# Designing a minibinder for ribosomal protein L25

The target is ribosomal protein L25 (general stress protein Ctc) from Chamaesiphon.

Target sequence: MEISVELKQRAAGTKPNALRRSGHIPVNLYGHDGDKSLLLTLDAKSVENLIKKARINKTPVEVSIPELSWKGTTVIKEIQTHPWKNFPYHLSFHAVQN

Starting binder: SDDETEELYMSAFKDEVDDDFVEDLVKDVGDLEPLIEKVVDFLIRMFMVKLGEISKSLRRRIRRRMLEYLRRRVRETKRRLQ

In silico complex, binder last:
Amino acid sequence: MEISVELKQRAAGTKPNALRRSGHIPVNLYGHDGDKSLLLTLDAKSVENLIKKARINKTPVEVSIPELSWKGTTVIKEIQTHPWKNFPYHLSFHAVQN
Amino acid sequence: SDDETEELYMSAFKDEVDDDFVEDLVKDVGDLEPLIEKVVDFLIRMFMVKLGEISKSLRRRIRRRMLEYLRRRVRETKRRLQ
């Protein structure tokens, strides 16, 4: 079974909590180009589904970023959970030898 | 430089700790001081992933400044909600 997600660029100046109120979660992707990190978004429903299916540092997740014409195999490196409301607050993806 | 990194962290912190965030914190929690420390440490850890790791001494300096900021925001928000 293949797990895939489409990530979108985070508009410049967009406040993180405004993003969350609109139903999206801030995410980053690194390991694709040296030390560079991409600041992206993923809709909250897709995040919940992804977390149910994928194991951190194990499950390959196919990522597509159409705005950058980028595709690659990644893993979820870290899930940051809201400290008292316990919902996904931020995700980190790491590219895997792509 | 450390000063530039500190300002980057403070800017990111202020973006996360907006009025809605502080209102939720004040309304949802009984004993605020332990949670204030937990929130600051959580956000610093998140920023280290997002913005890059920092030395222990710089982290302590940033943490102190973030705690002062959030404590002030909590006091202001409590007064406004009274």

Each verdict on binding rests on a modelled complex, so structures and outcomes alike are computed, not measured.

## Design 1

What happens when binder aspartate 24, in helix 2, changes to valine?

Result: The design greatly underperforms the start in silico. Asp24 forms a salt bridge with target Lys85, whereas uncharged valine only grazes it. Losing that charge pair probably contributes.

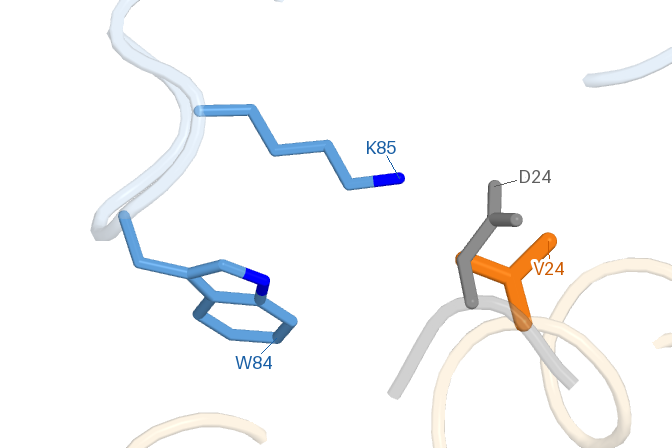
Aspartate 24 (gray) to valine (orange), with target Trp84 and Lys85 (blue). Throughout, dashed lines are the polar contacts of just the one model drawn; the text goes by what most predictions agree on, which may be fewer bonds.

## Design 2

How does the binder fare with methionine 46 to asparagine, in helix 3?

Result: The change is predicted to weaken binding. Met46 rests against target Gln80, Tyr89 and His90. The shorter, polar asparagine hydrogen-bonds to Gln80 but loses the other two, apparently a poor trade.

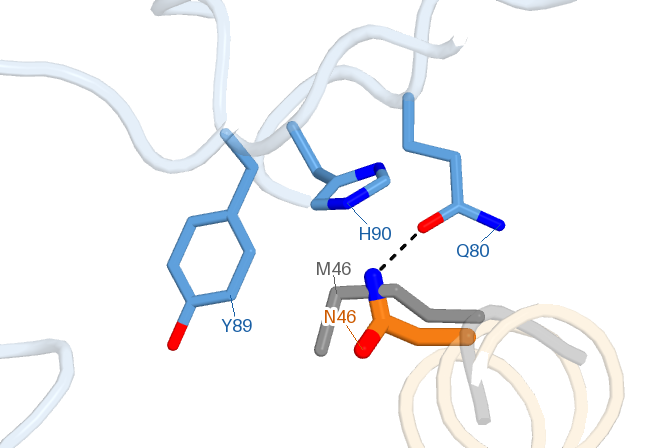
Methionine 46 to asparagine, with target Gln80, Tyr89 and His90.

## Design 3

What about binder methionine 46 to arginine?

Result: This is computed to be highly unfavorable. The binder cannot be placed reliably, so its contacts are unknown. A positive charge may be ill suited to the patch methionine covers.

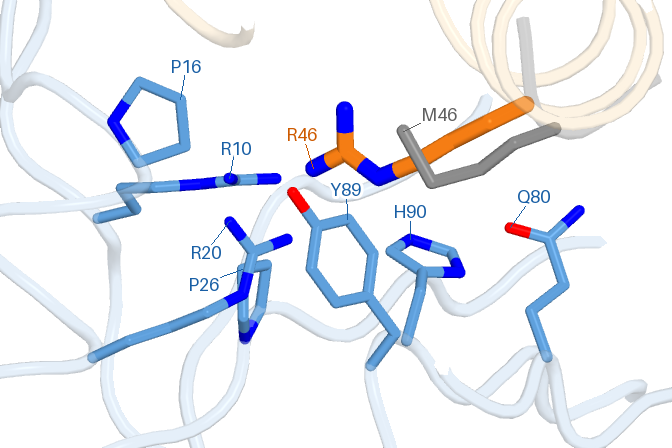
Methionine 46 to arginine, with target residues including Arg20, Gln80, Tyr89 and His90.

## Design 4

What follows from changing binder glutamate 16, in helix 1, to glutamine?

Result: Binding is predicted to weaken sharply. Glu16 forms a salt bridge with target Arg20 and hydrogen bonds with target Asn17 and Tyr89. Neutral glutamine hydrogen-bonds to all three, suggesting that the charge itself matters.

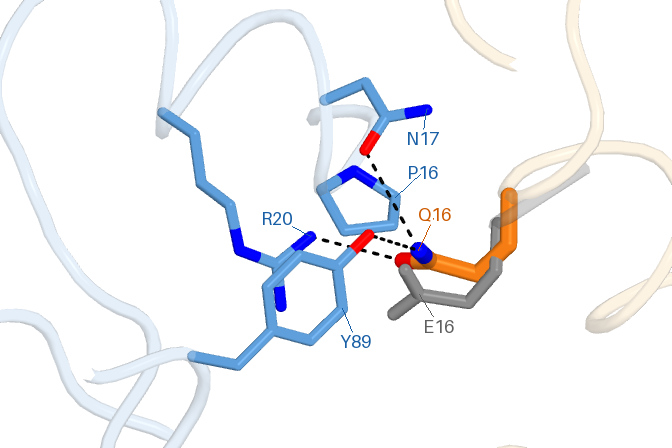
Glutamate 16 to glutamine, with target Pro16, Asn17, Arg20 and Tyr89.

## Design 5

How does lysine 50 to glutamine, in helix 3, affect the binder?

Result: It outperforms the start in silico, and Gln50 is carried forward. Lys50 sits near target Arg10, another positive charge. Glutamine presumably relieves that repulsion, while touching target Leu39 and hydrogen-bonding to target His90.

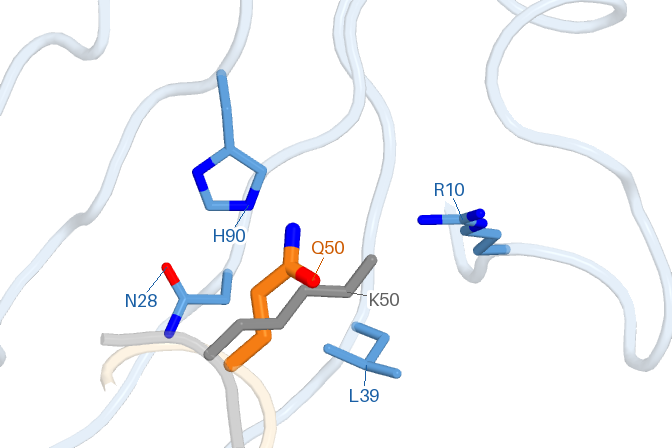
Lysine 50 to glutamine, with target Arg10, Leu39 and His90.

## Design 6

What if binder glutamine 50 now changes to tyrosine?

Result: The change is computed to be roughly neutral, so Gln50 stays. Tyrosine lies against target Asn28, Leu39 and His90 but lacks the hydrogen bond to His90. Broader packing may offset that loss.

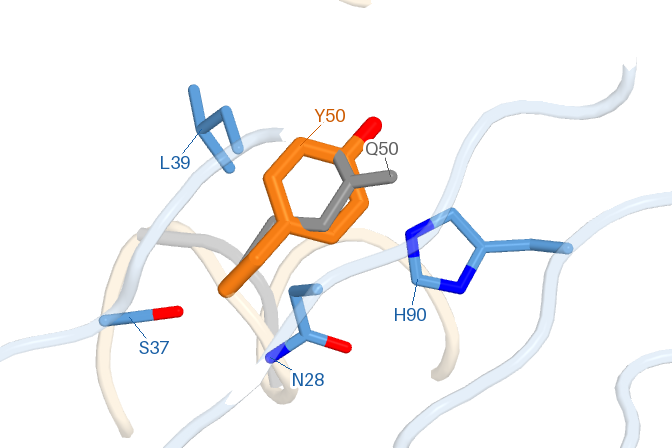
Glutamine 50 to tyrosine, with target Asn28, Leu39 and His90.

## Design 7

What does binder phenylalanine 21 to valine do in helix 2?

Result: It underperforms the best design so far by a wide margin in silico. Phe21 leans on target Trp84, a contact valine seems too short to make. Valine only brushes target Asn17.

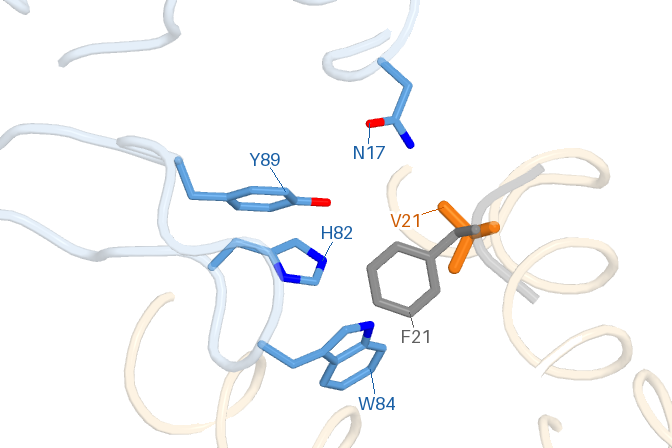
Phenylalanine 21 to valine, with target Asn17 and Trp84.

## Design 8

How does binder glutamate 16 to leucine compare?

Result: It is predicted to weaken binding greatly, and the model yields no dependable arrangement of the complex. Leucine's side chain can form neither salt bridges nor hydrogen bonds, which plausibly removes an anchor at target Arg20 and Tyr89.

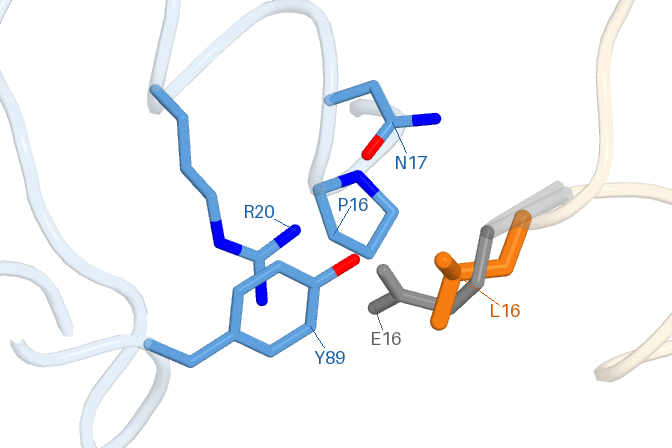
Glutamate 16 to leucine, with target Pro16, Asn17, Arg20 and Tyr89.

## Design 9

What comes of binder aspartate 24 to tryptophan?

Result: This is computed to be strongly unfavorable. Tryptophan touches target His82, Lys85 and Phe87, but the salt bridge disappears and binder Phe21 loses target Trp84. Valine 24 incurs both losses too, suggesting that extra bulk cannot repay them.

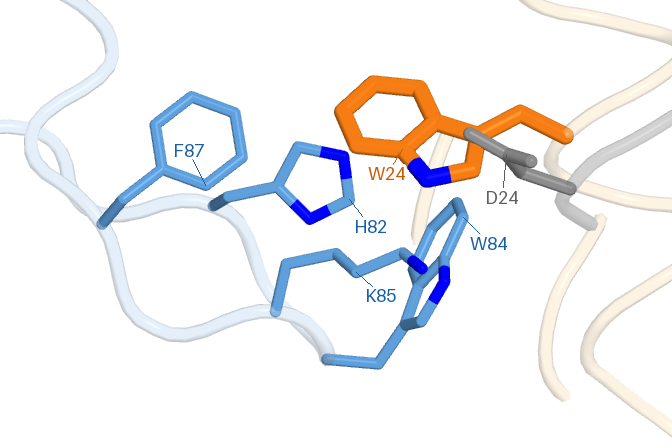
Aspartate 24 to tryptophan, with target His82, Trp84, Lys85 and Phe87.

## Design 10

What is the effect of binder phenylalanine 21 to tyrosine?

Result: The design underperforms in silico. Both rings meet target Trp84, so the contacts do not explain the difference. The added hydroxyl may be costly to bury.

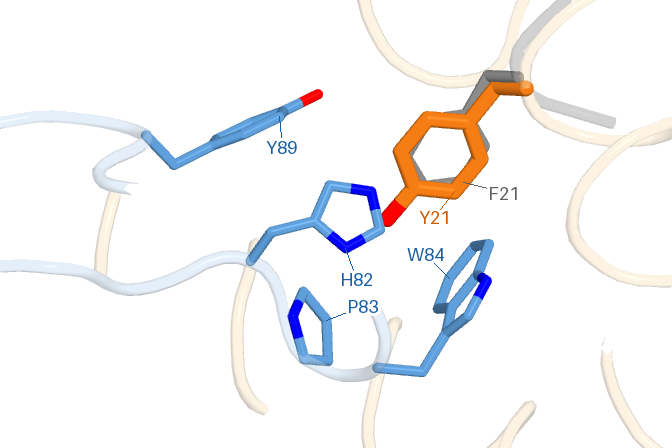
Phenylalanine 21 to tyrosine, with target His82, Pro83, Trp84 and Tyr89.

## Design 11

Where does binder methionine 46 to leucine lead?

Result: It is predicted to strengthen binding, and Leu46 is kept alongside Gln50. In the preceding best design, methionine touches target Tyr89 and His90; leucine also meets target Gln80. Its branched, less flexible hydrophobic side chain may fit this patch more snugly.

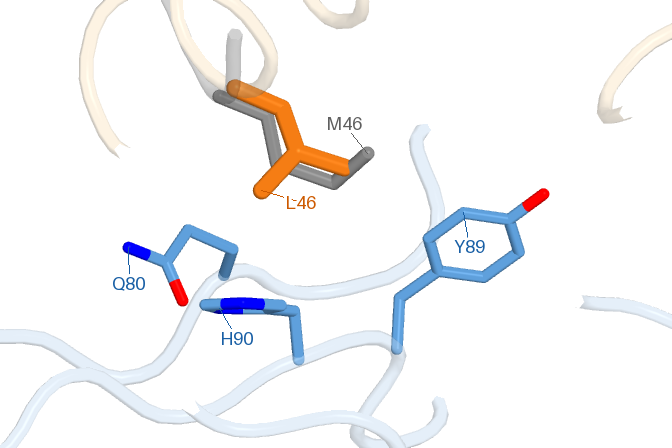
Methionine 46 to leucine, with target Gln80, Tyr89 and His90.

## Design 12

How does the binder respond to phenylalanine 42 to methionine, in helix 3?

Result: The change is computed to be unfavorable. Phe42 spans target Gln80, Thr81, Pro83 and Tyr89. Methionine loses Thr81, while binder Glu16 and Leu46 stop packing against Tyr89, hinting that the ring supports neighboring contacts.

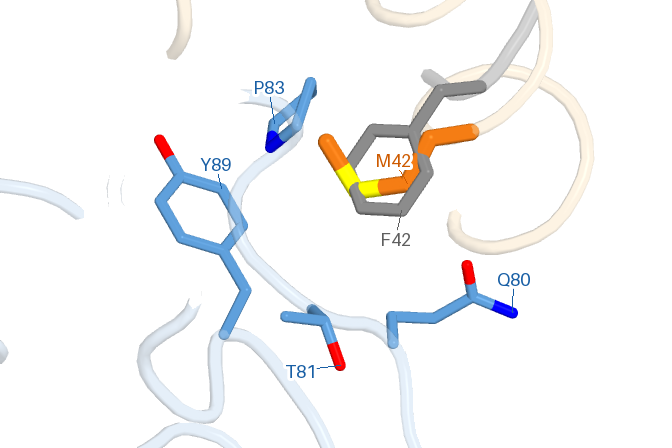
Phenylalanine 42 to methionine, with target Gln80, Thr81, Pro83 and Tyr89.

## Design 13

And binder phenylalanine 42 to isoleucine?

Result: This heavily underperforms the best design so far in silico. Of the ring's partners, isoleucine retains only target Pro83, probably for lack of reach. Binder Asp18 also loses its salt bridge with target Arg21.

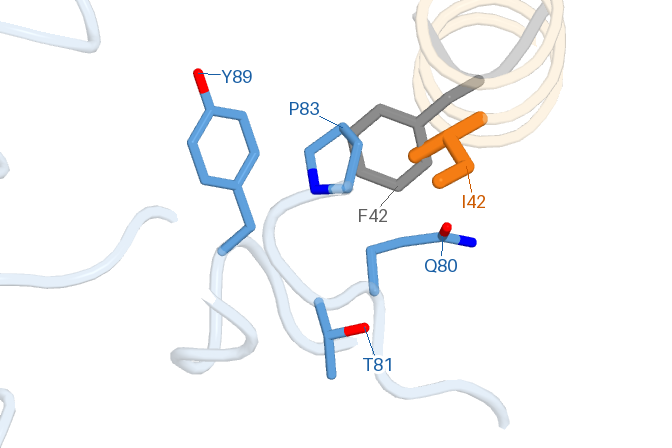
Phenylalanine 42 to isoleucine, with target Gln80, Thr81, Pro83 and Tyr89.

## Design 14

What happens with binder phenylalanine 42 to valine?

Result: Binding is predicted to weaken. Valine likewise keeps only target Pro83. The contacts leave it unclear why this costs less than isoleucine does.

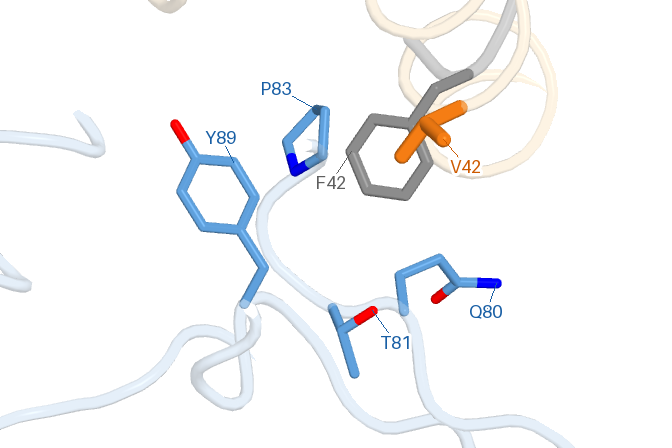
Phenylalanine 42 to valine, with target Gln80, Thr81, Pro83 and Tyr89.

## Design 15

What if binder leucine 35, in helix 3, changes to phenylalanine?

Result: It roughly matches the best design so far in silico and is not kept. Leucine touches target Trp84, and phenylalanine adds target Pro83. An extra contact need not bring a predicted gain.

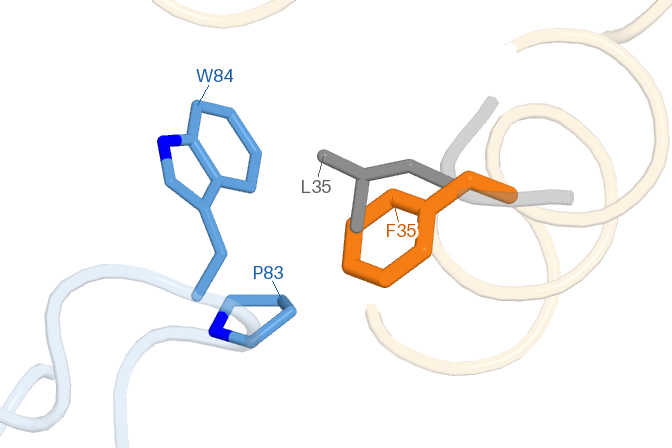
Leucine 35 to phenylalanine, with target Pro83 and Trp84.

## Design 16

How does binder phenylalanine 42 to serine turn out?

Result: It is computed to be very unfavorable. Small, polar serine scarcely reaches target Gln80 and Pro83, likely leaving bare much of the surface the ring covers. Binder Gln50 also loses its hydrogen bond to target His90.

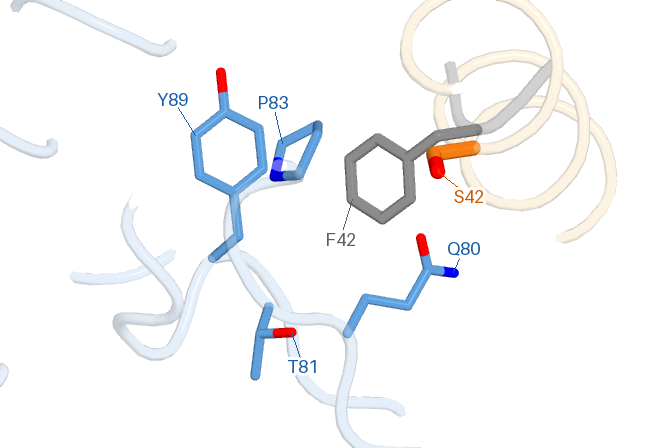
Phenylalanine 42 to serine, with target Gln80, Thr81, Pro83 and Tyr89.

## Design 17

What about binder aspartate 18 to lysine, in the loop after helix 1?

Result: The change is predicted to weaken binding severely. Asp18 hydrogen-bonds to target Asn17 and pairs with target Arg21. Lysine gives up both and sits near target Lys15, probably adding repulsion.

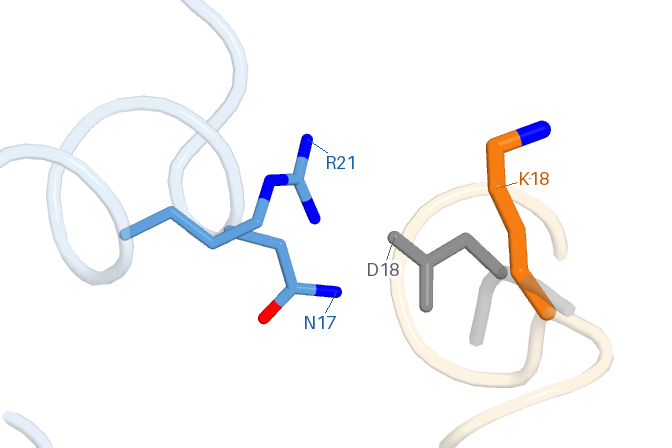
Aspartate 18 to lysine, with target Asn17 and Arg21.

## Design 18

What does binder leucine 35 to methionine do?

Result: It outperforms the best design so far in silico and is kept. Methionine retains target Trp84 and adds target Pro83, while binder Val29 gains contact with Trp84. Phenylalanine 35 brings these contacts too, so they cannot fully explain the gain; methionine's flexibility may allow an easier fit.

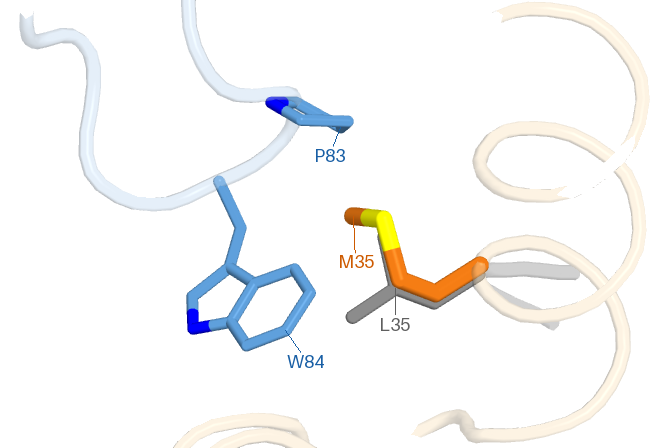
Leucine 35 to methionine, with target Pro83 and Trp84.

## What this target wants from a binder

The best design overall combines lysine 50 to glutamine, methionine 46 to leucine and leucine 35 to methionine. It far outperforms the start in silico, and its interface is predicted with confidence.

Final binder: SDDETEELYMSAFKDEVDDDFVEDLVKDVGDLEPMIEKVVDFLIRLFMVQLGEISKSLRRRIRRRMLEYLRRRVRETKRRLQ

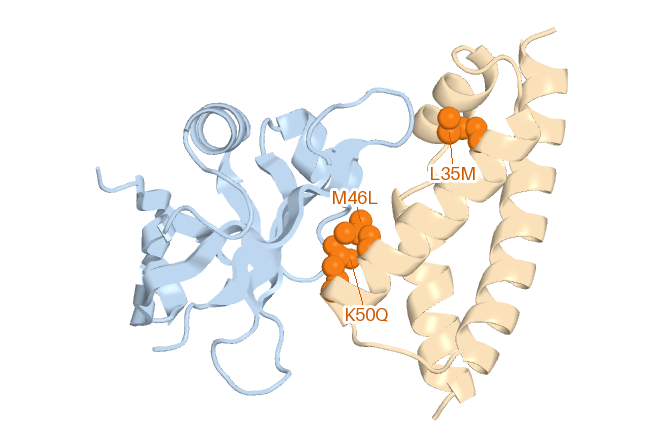
The final complex, with the target pale blue, the binder pale orange and side chains that differ from the start as orange spheres.

The predictions favor acidic binder residues facing the target's positive charges: Glu16 against target Arg20, and Asp24 against target Lys85. They also prefer aspartate to lysine at binder position 18, which keeps its hydrogen bond to target Asn17 in the final model, though not its salt bridge.

For packing, they favor phenylalanine at binder position 21, against target Trp84, and at 42, across target Gln80, Thr81, Pro83 and Tyr89. Among the residues tried, leucine does best at binder position 46 and methionine at 35. At 50, near target Arg10, uncharged glutamine and tyrosine serve about equally.

The predictions argue against positive charges at binder positions 18, 46 and 50, removing the acids at 16 and 24, placing a short polar residue at 46, and replacing either interface phenylalanine with a smaller side chain or Phe21 even with tyrosine.